# Changing a minibinder against a Nostoc tetratricopeptide repeat protein

The target is a tetratricopeptide repeat protein from Nostoc sp.

Target sequence: FLNYRQGNHKLAIADFNQALQINPNLADAYGNRGLAEYALGDRKNAINDLEQAASLFQRQGDTLRYKQTQALLEQIQP

Starting binder: SKLKEIKLHLLILAFPLSQDPELERKSGKKLAEAQKAADKADDADDEDARKKVRKFLKSVRKNADPASPNAAIQANAVDRIAELLGDDPDDDDN

Co-folded model of the target and the binder:
């Protein structure tokens, strides 16, 4: 079960990669991929994905999710 | 600080919760109470904050969909908060 959790983050990333190949403007998929990357310790890719999600949420007028994503970025950046 | 890490993982859980209206209805008030209590607490030993955070974690464990693409994110954040609280993950919701 413990190895199952780490494998699930990689599987989740693969699912989000597939979704983003179909539609590269899915802000939720960038945000979810960023959180999975953060859980694996990949801080650089996590920040890049969360920044992309925030940009898309802002452009789409989703103020709530934009603020949620900005709060996450503030906490995970040094 | 343990309290800051607890708050971070509550934010991580807020993200997939806002994507699932059923989970938000069942767990969203508990998340808000946990965040408010954690914001008022001086440290991770605050009993009100610990109680409300545990109540929220129990609700997520009960109501989150293990087949969701977000299941790994949710499980990891729940386990990290429980570890920071000193809770035994083998102990059934206590």
């Amino acid at each position: 079960f413990l190895n199952y959790r780490q494998g699930n983050h990689k599987l989740a990333i693969a699912d989000f990669n597939q979704a983003l190949q179909i539609n590269p403007n899915l802000a939720d998929a960038y945000g979810n991929r960023g959180l999975a990357e953060y859980a694996l310790g990949d801080r650089k890719n996590a920040i890049n994905d969360l920044e992309q999600a925030a940009s898309l949420f802002q452009r789409q007028g989703d103020t709530l999710r934009y603020k949620q994503t900005q709060a996450l970025l503030e906490q995970i950046q040094p | 600080s343990k309290l800051k890490e607890i708050k971070l993982h509550l934010l991580i859980l807020a993200f997939p919760l806002s994507q699932d209206p059923e989970l938000e209805r069942k767990s969203g008030k508990k998340l808000a109470e946990a965040q408010k209590a954690a914001d008022k607490a001086d440290d991770a030993d605050d009993e009100d904050a610990r109680k409300k955070v545990r109540k929220f974690l129990k609700s997520v464990r009960k109501n989150a969909d293990p087949a969701s693409p977000n299941a790994a994110i949710q499980a990891n954040a729940v386990d990290r908060i429980a570890e920071l609280l000193g809770d035994d993950p083998d102990d059934d919701d206590n």

All structures and binding outcomes here are computed predictions, untested by experiment.

## L11Y+P69L+N76T

Is this mutant predicted to be less sticky toward the target? Yes, far less. In the parent sequence, binder L11 in helix 1 rests against target A71 and L72, loop residue P69 against target F16, and N76 in helix 4 against target H9. The mutant has no reliable docked structure, so the responsible change is unclear.

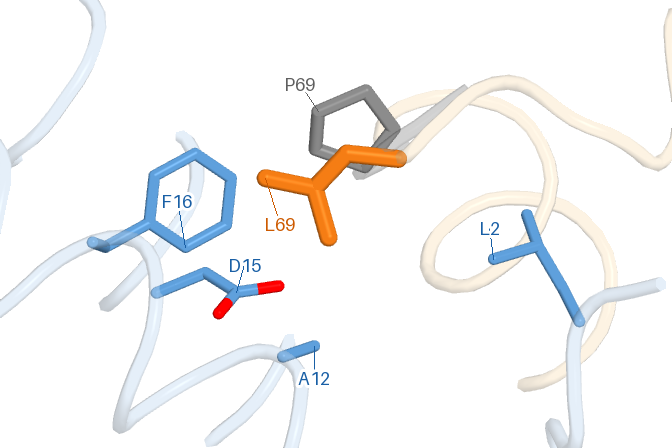
P69L near target A12 and F16, with the old side chain gray, the new one orange and target residues blue. Only one of the repeated predictions is pictured each time, with dashes for its possible hydrogen bonds; only those that persist from model to model count as bonds in the text.

## L11M+A14R+D79Q

Is this combination predicted to favour binding? No, it is strongly unfavourable, and cannot be placed confidently on the target. It alters L11 again, puts a long cation where A14 grazes target Q68, and removes the charge with which D79 pairs with target R5. Any of these could matter.

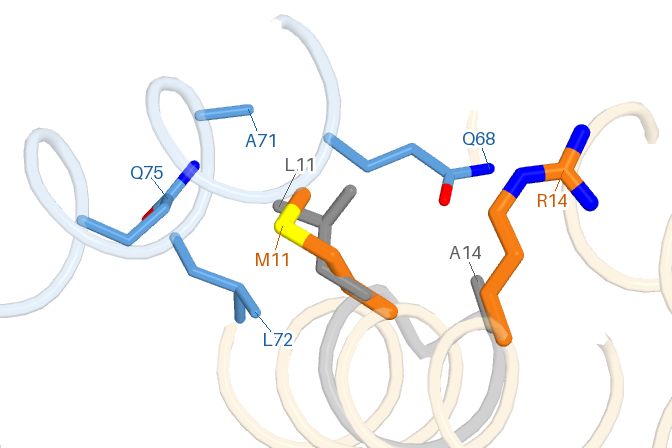
L11M+A14R near target Q68, A71, L72 and Q75.

## N70K+N76D

Does this pair leave predicted binding intact? Yes, and improves it. K70 trades a hydrogen bond to target N32 for simple packing. D76 still touches target H9 and adds a salt bridge to target R5, a plausible source of the gain. Both changes enter the parent sequence.

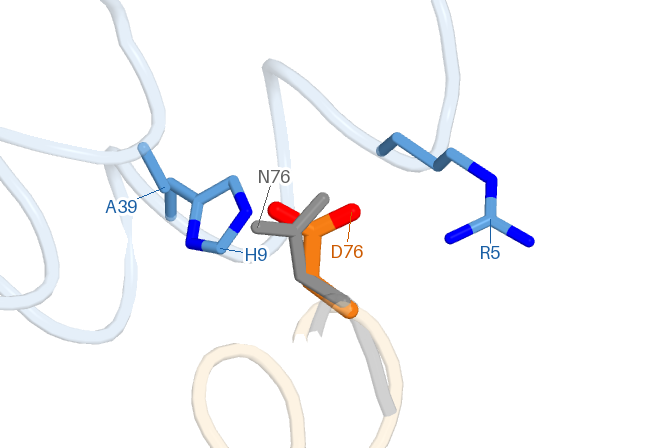
N76D near target R5, H9 and A39.

## S18Y+A72L

Does modelled affinity hold up? No, it drops. Binder S18 makes a backbone hydrogen bond to target R65, whereas Y18 only lies against target R65 and Q68. Binder L72 keeps alanine's contact with target N8 but loses H9. Either side chain may be too bulky.

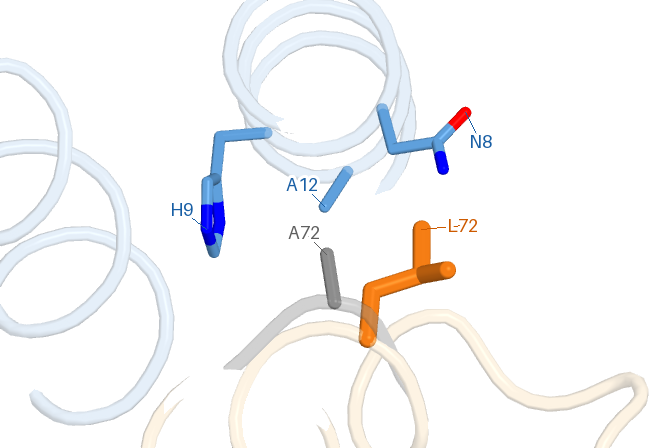
A72L near target N8, H9 and A12.

## P16L

Which way does predicted binding move? Sharply upward, and L16 joins the parent sequence. Like proline, it only brushes target N32 and L35. Elsewhere, some packing is lost, but the binder's A14 backbone gains a hydrogen bond to target Q68, and S18 gains bonds to target R65 and Q68. Proline lacks the backbone NH that helices use, so replacing it probably lets helix 1 settle better.

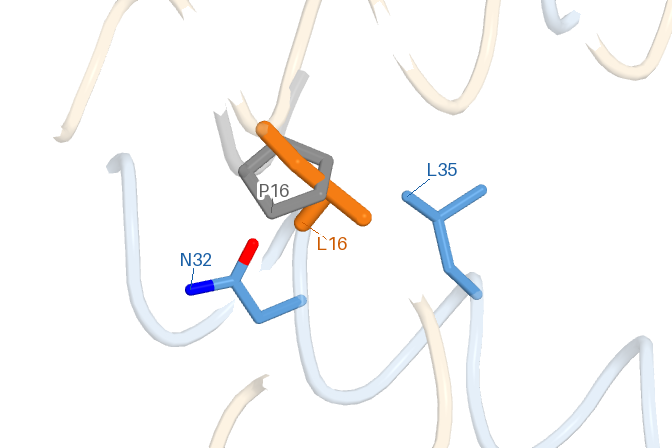
P16L near target N32 and L35.

## A72D+D79E+D88A

Is this mutant less sticky in the model? Yes. Contacts hardly explain why: binder position 72 still meets target N8, position 79 still skims target R5, and loop position 88 has no lasting partner. An unpaired charge on D72 may be costly.

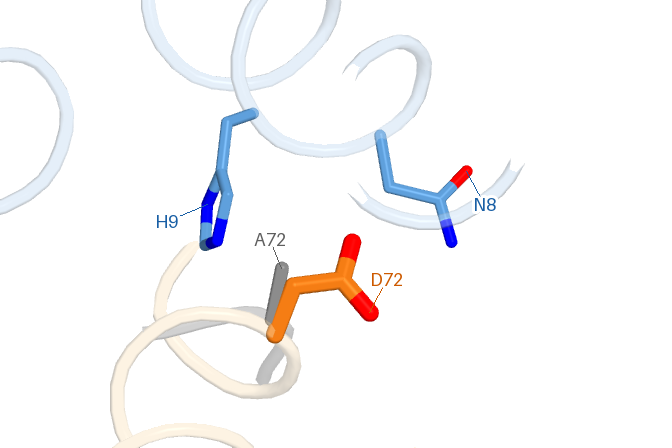
A72D near target N8 and H9.

## L16I+D76P

Are these changes expected to be favourable? No, they are unfavourable. I16 loses leucine's faint contact with target L35. P76 gives up the salt bridge to target R5, scarcely reaches target H9, and may distort helix 4.

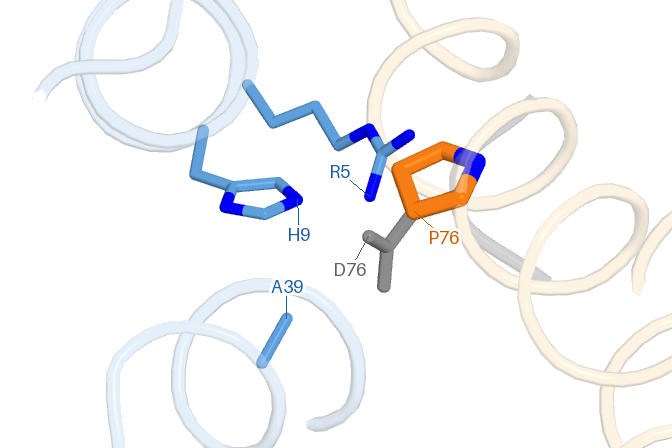
D76P near target R5, H9 and A39.

## Q19M

Does this change leave computed binding intact? No, it impairs it. Binder Q19 in helix 1 lies against target D28 and hydrogen-bonds to target N32. Methionine keeps D28 and adds target R65 but loses the hydrogen bond, suggesting that this polar spot values an amide over extra packing.

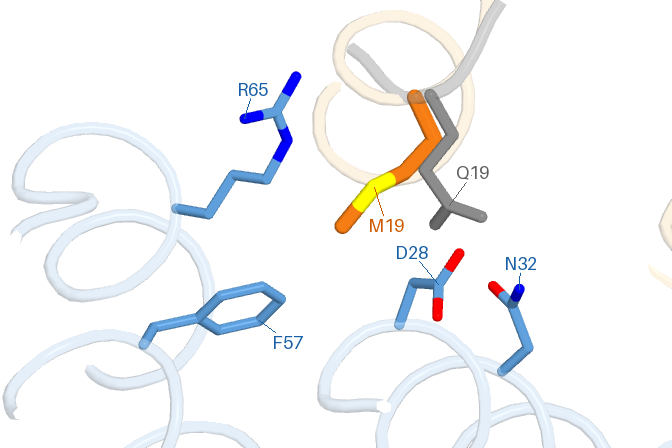
Q19M near target D28, N32, F57 and R65.

## L8F+D76N

Is predicted affinity preserved? Yes, it is about the same, and the parent sequence stays. F8 in helix 1 keeps leucine's contacts with target Y38, Q75 and I76 and adds target L72. N76 keeps target H9 but loses the R5 salt bridge. The effects may cancel, or both may be small.

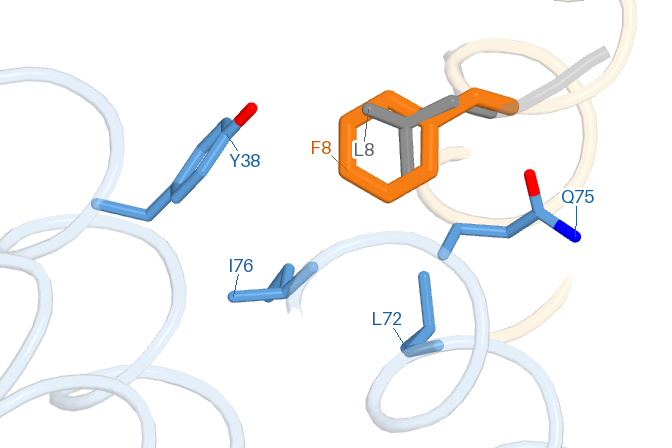
L8F near target Y38, L72, Q75 and I76.

## I12V

Where does modelled binding go? It stays roughly flat, so I12 remains. Both side chains sit against target L35 from helix 1, and isoleucine's extra carbon appears dispensable.

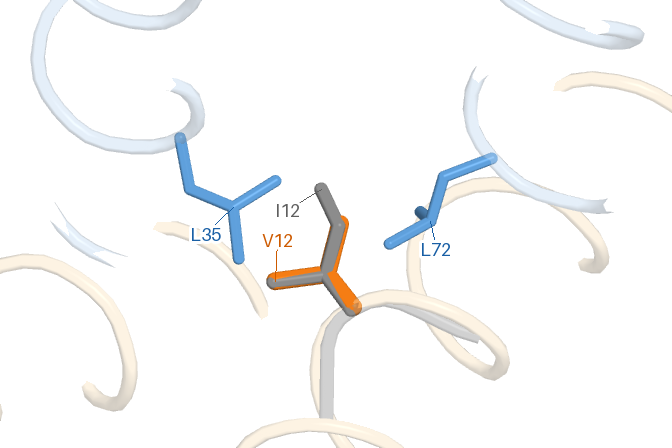
I12V near target L35 and L72.

## S18A+A72V+D79N

Does the binder become less sticky in the prediction? No, it becomes stickier, and all three changes enter the parent sequence. A18 gives up serine's hydrogen bonds and nestles against target R65, which now bonds to the binder's F15 backbone. V72 reaches target H9 as well as N8, while N79 drops an already marginal contact with target R5. Compact nonpolar side chains may fit well at 18 and 72, but no change is tested alone.

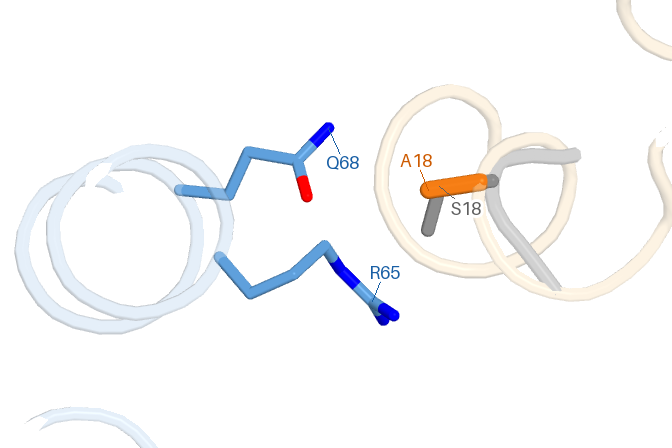
S18A near target R65 and Q68.

## L16Y+Q19E

Does the model favour this pair? No, it is strongly unfavourable. Y16, like leucine, touches target L35. E19 keeps the hydrogen bond to target N32 and gains a salt bridge to target R65, but brings negative charge close to target D28. Binder P69, V72 and I73 also lose contacts. Repulsion, tyrosine's bulk or both could be responsible.

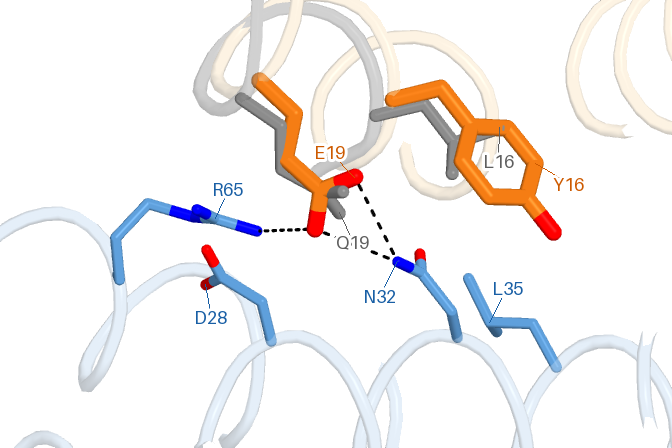
L16Y+Q19E near target D28, N32, L35 and R65.

## E5D

Does predicted binding survive this change? Yes, essentially untouched, and the parent sequence keeps E5. Neither acid at this helix 1 position makes lasting contact with the target.

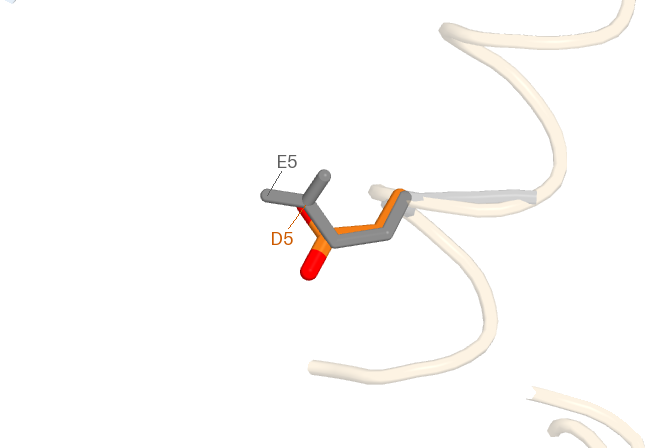
E5D, with no target residue close enough to draw.

## A18Q+D76Y+N94V

Is computed affinity intact? No, it falls. Y76 abandons target R5 and H9 for A39, forfeiting the salt bridge. Q18 still meets target R65, but the binder's A14 backbone loses its bond to target Q68. Terminal position 94 stays clear of the target, so the other changes are likelier causes.

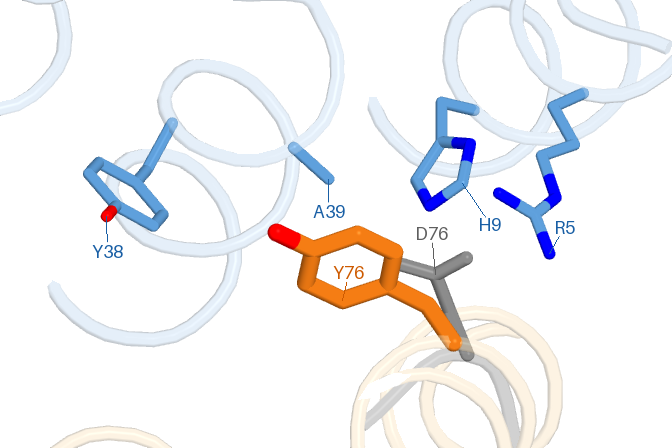
D76Y near target R5, H9, Y38 and A39.

## K4M+F15R+Q19W

In which direction does predicted binding move? Steeply downward, with no dependable docked structure. In the parent sequence, K4 only grazes target Q75, F15 fills a hydrophobic patch of target G31, L35, F57 and L72, and Q19 bonds to target N32. Arginine probably suits that patch poorly, though replacing the amide with bulky tryptophan may also hurt.

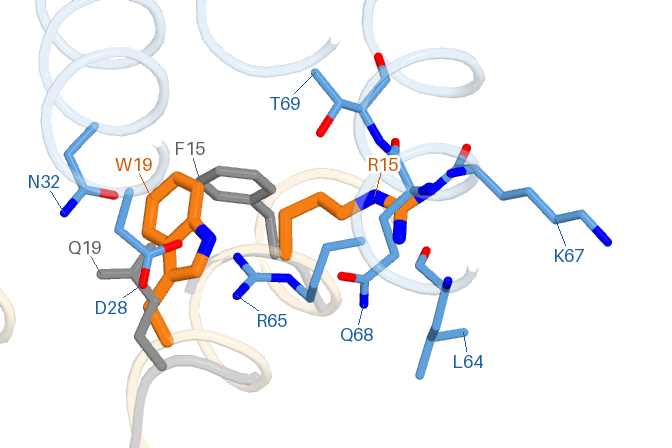
F15R+Q19W, laid onto the parent sequence's pose, near target D28, N32, R65 and Q68.

## E24Q+K70N+V72Y

Is this mutant expected to be less sticky? Yes. N70 restores a hydrogen bond to target N32, but Y72 loses target H9, and binder P69 and I73 lose contact with target F16 and L35, respectively. Position 24 in helix 2 has no lasting target partner. As with leucine, bulk at binder position 72 may disturb the fit.

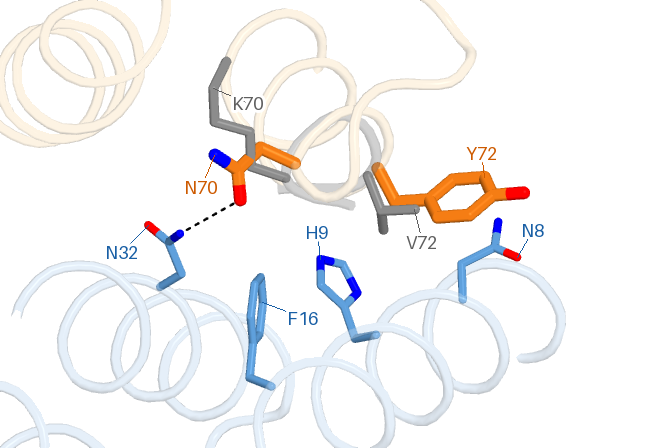
K70N+V72Y near target N8, H9, F16 and N32.

## D92N+N94Y

Is this pair predicted to be favourable? It is neutral, and the parent sequence stands. Both positions lie in the binder's tail, without steady target contact before or after.

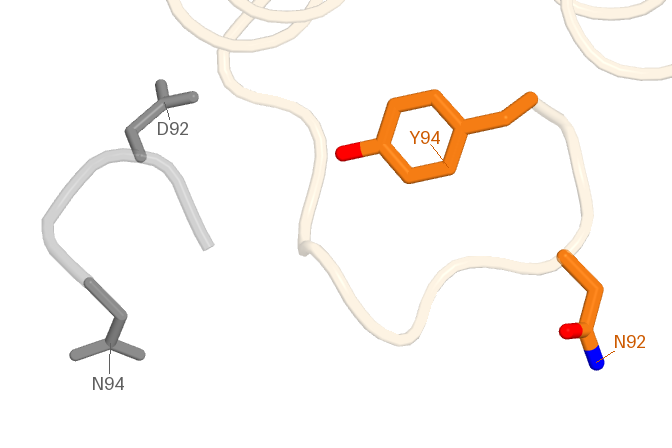
D92N+N94Y, with the old binder laid onto the new pose and no target residue close enough to draw.

## The final binder and the target's preferences

The best design carries P16L+S18A+N70K+A72V+N76D+D79N. It has a confidently modelled interface and is predicted to bind far better than the start.

Final binder: SKLKEIKLHLLILAFLLAQDPELERKSGKKLAEAQKAADKADDADDEDARKKVRKFLKSVRKNADPASPKAVIQADAVNRIAELLGDDPDDDDN

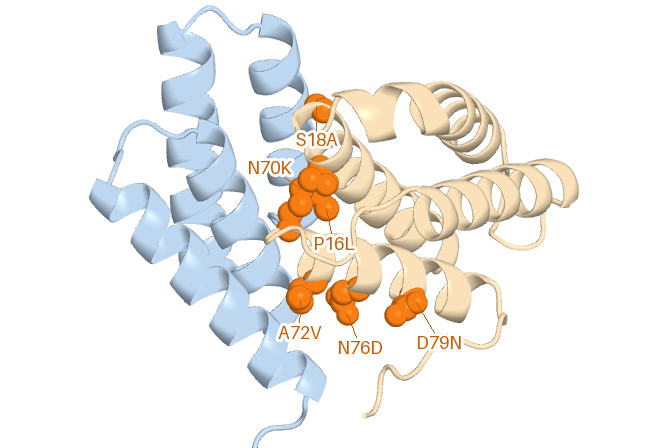
The final complex, with the target pale blue, the binder pale orange and side chains that differ from the start as orange spheres.

The predictions favour a hydrophobic face on helix 1. Binder L8, L11, I12 and F15 cover the target surface around L35, Y38, F57 and L72, with valine tolerated at 12. Leucine in place of proline at 16 is the clearest single gain, and a neutral amide at 19 suits target D28 and N32. Alanine at 18 accompanies backbone hydrogen bonds from binder A14 and F15 to target Q68 and R65.

In and just before helix 4, the models favour P69 and I73 against target F16, with I73 also covering target N32, L35 and A36. Compact V72 fits target N8 and H9, and D76 pairs with target R5, although asparagine there is tolerated alongside L8F.

The predictions argue against proline in the contacting helices and methionine at 19. Less certainly, because these changes come in combinations, they disfavour bulk at binder positions 18, 72 and 76, charge at 15, an acid at 19, and replacing L11. Changes at position 5 and in the tail make little predicted difference.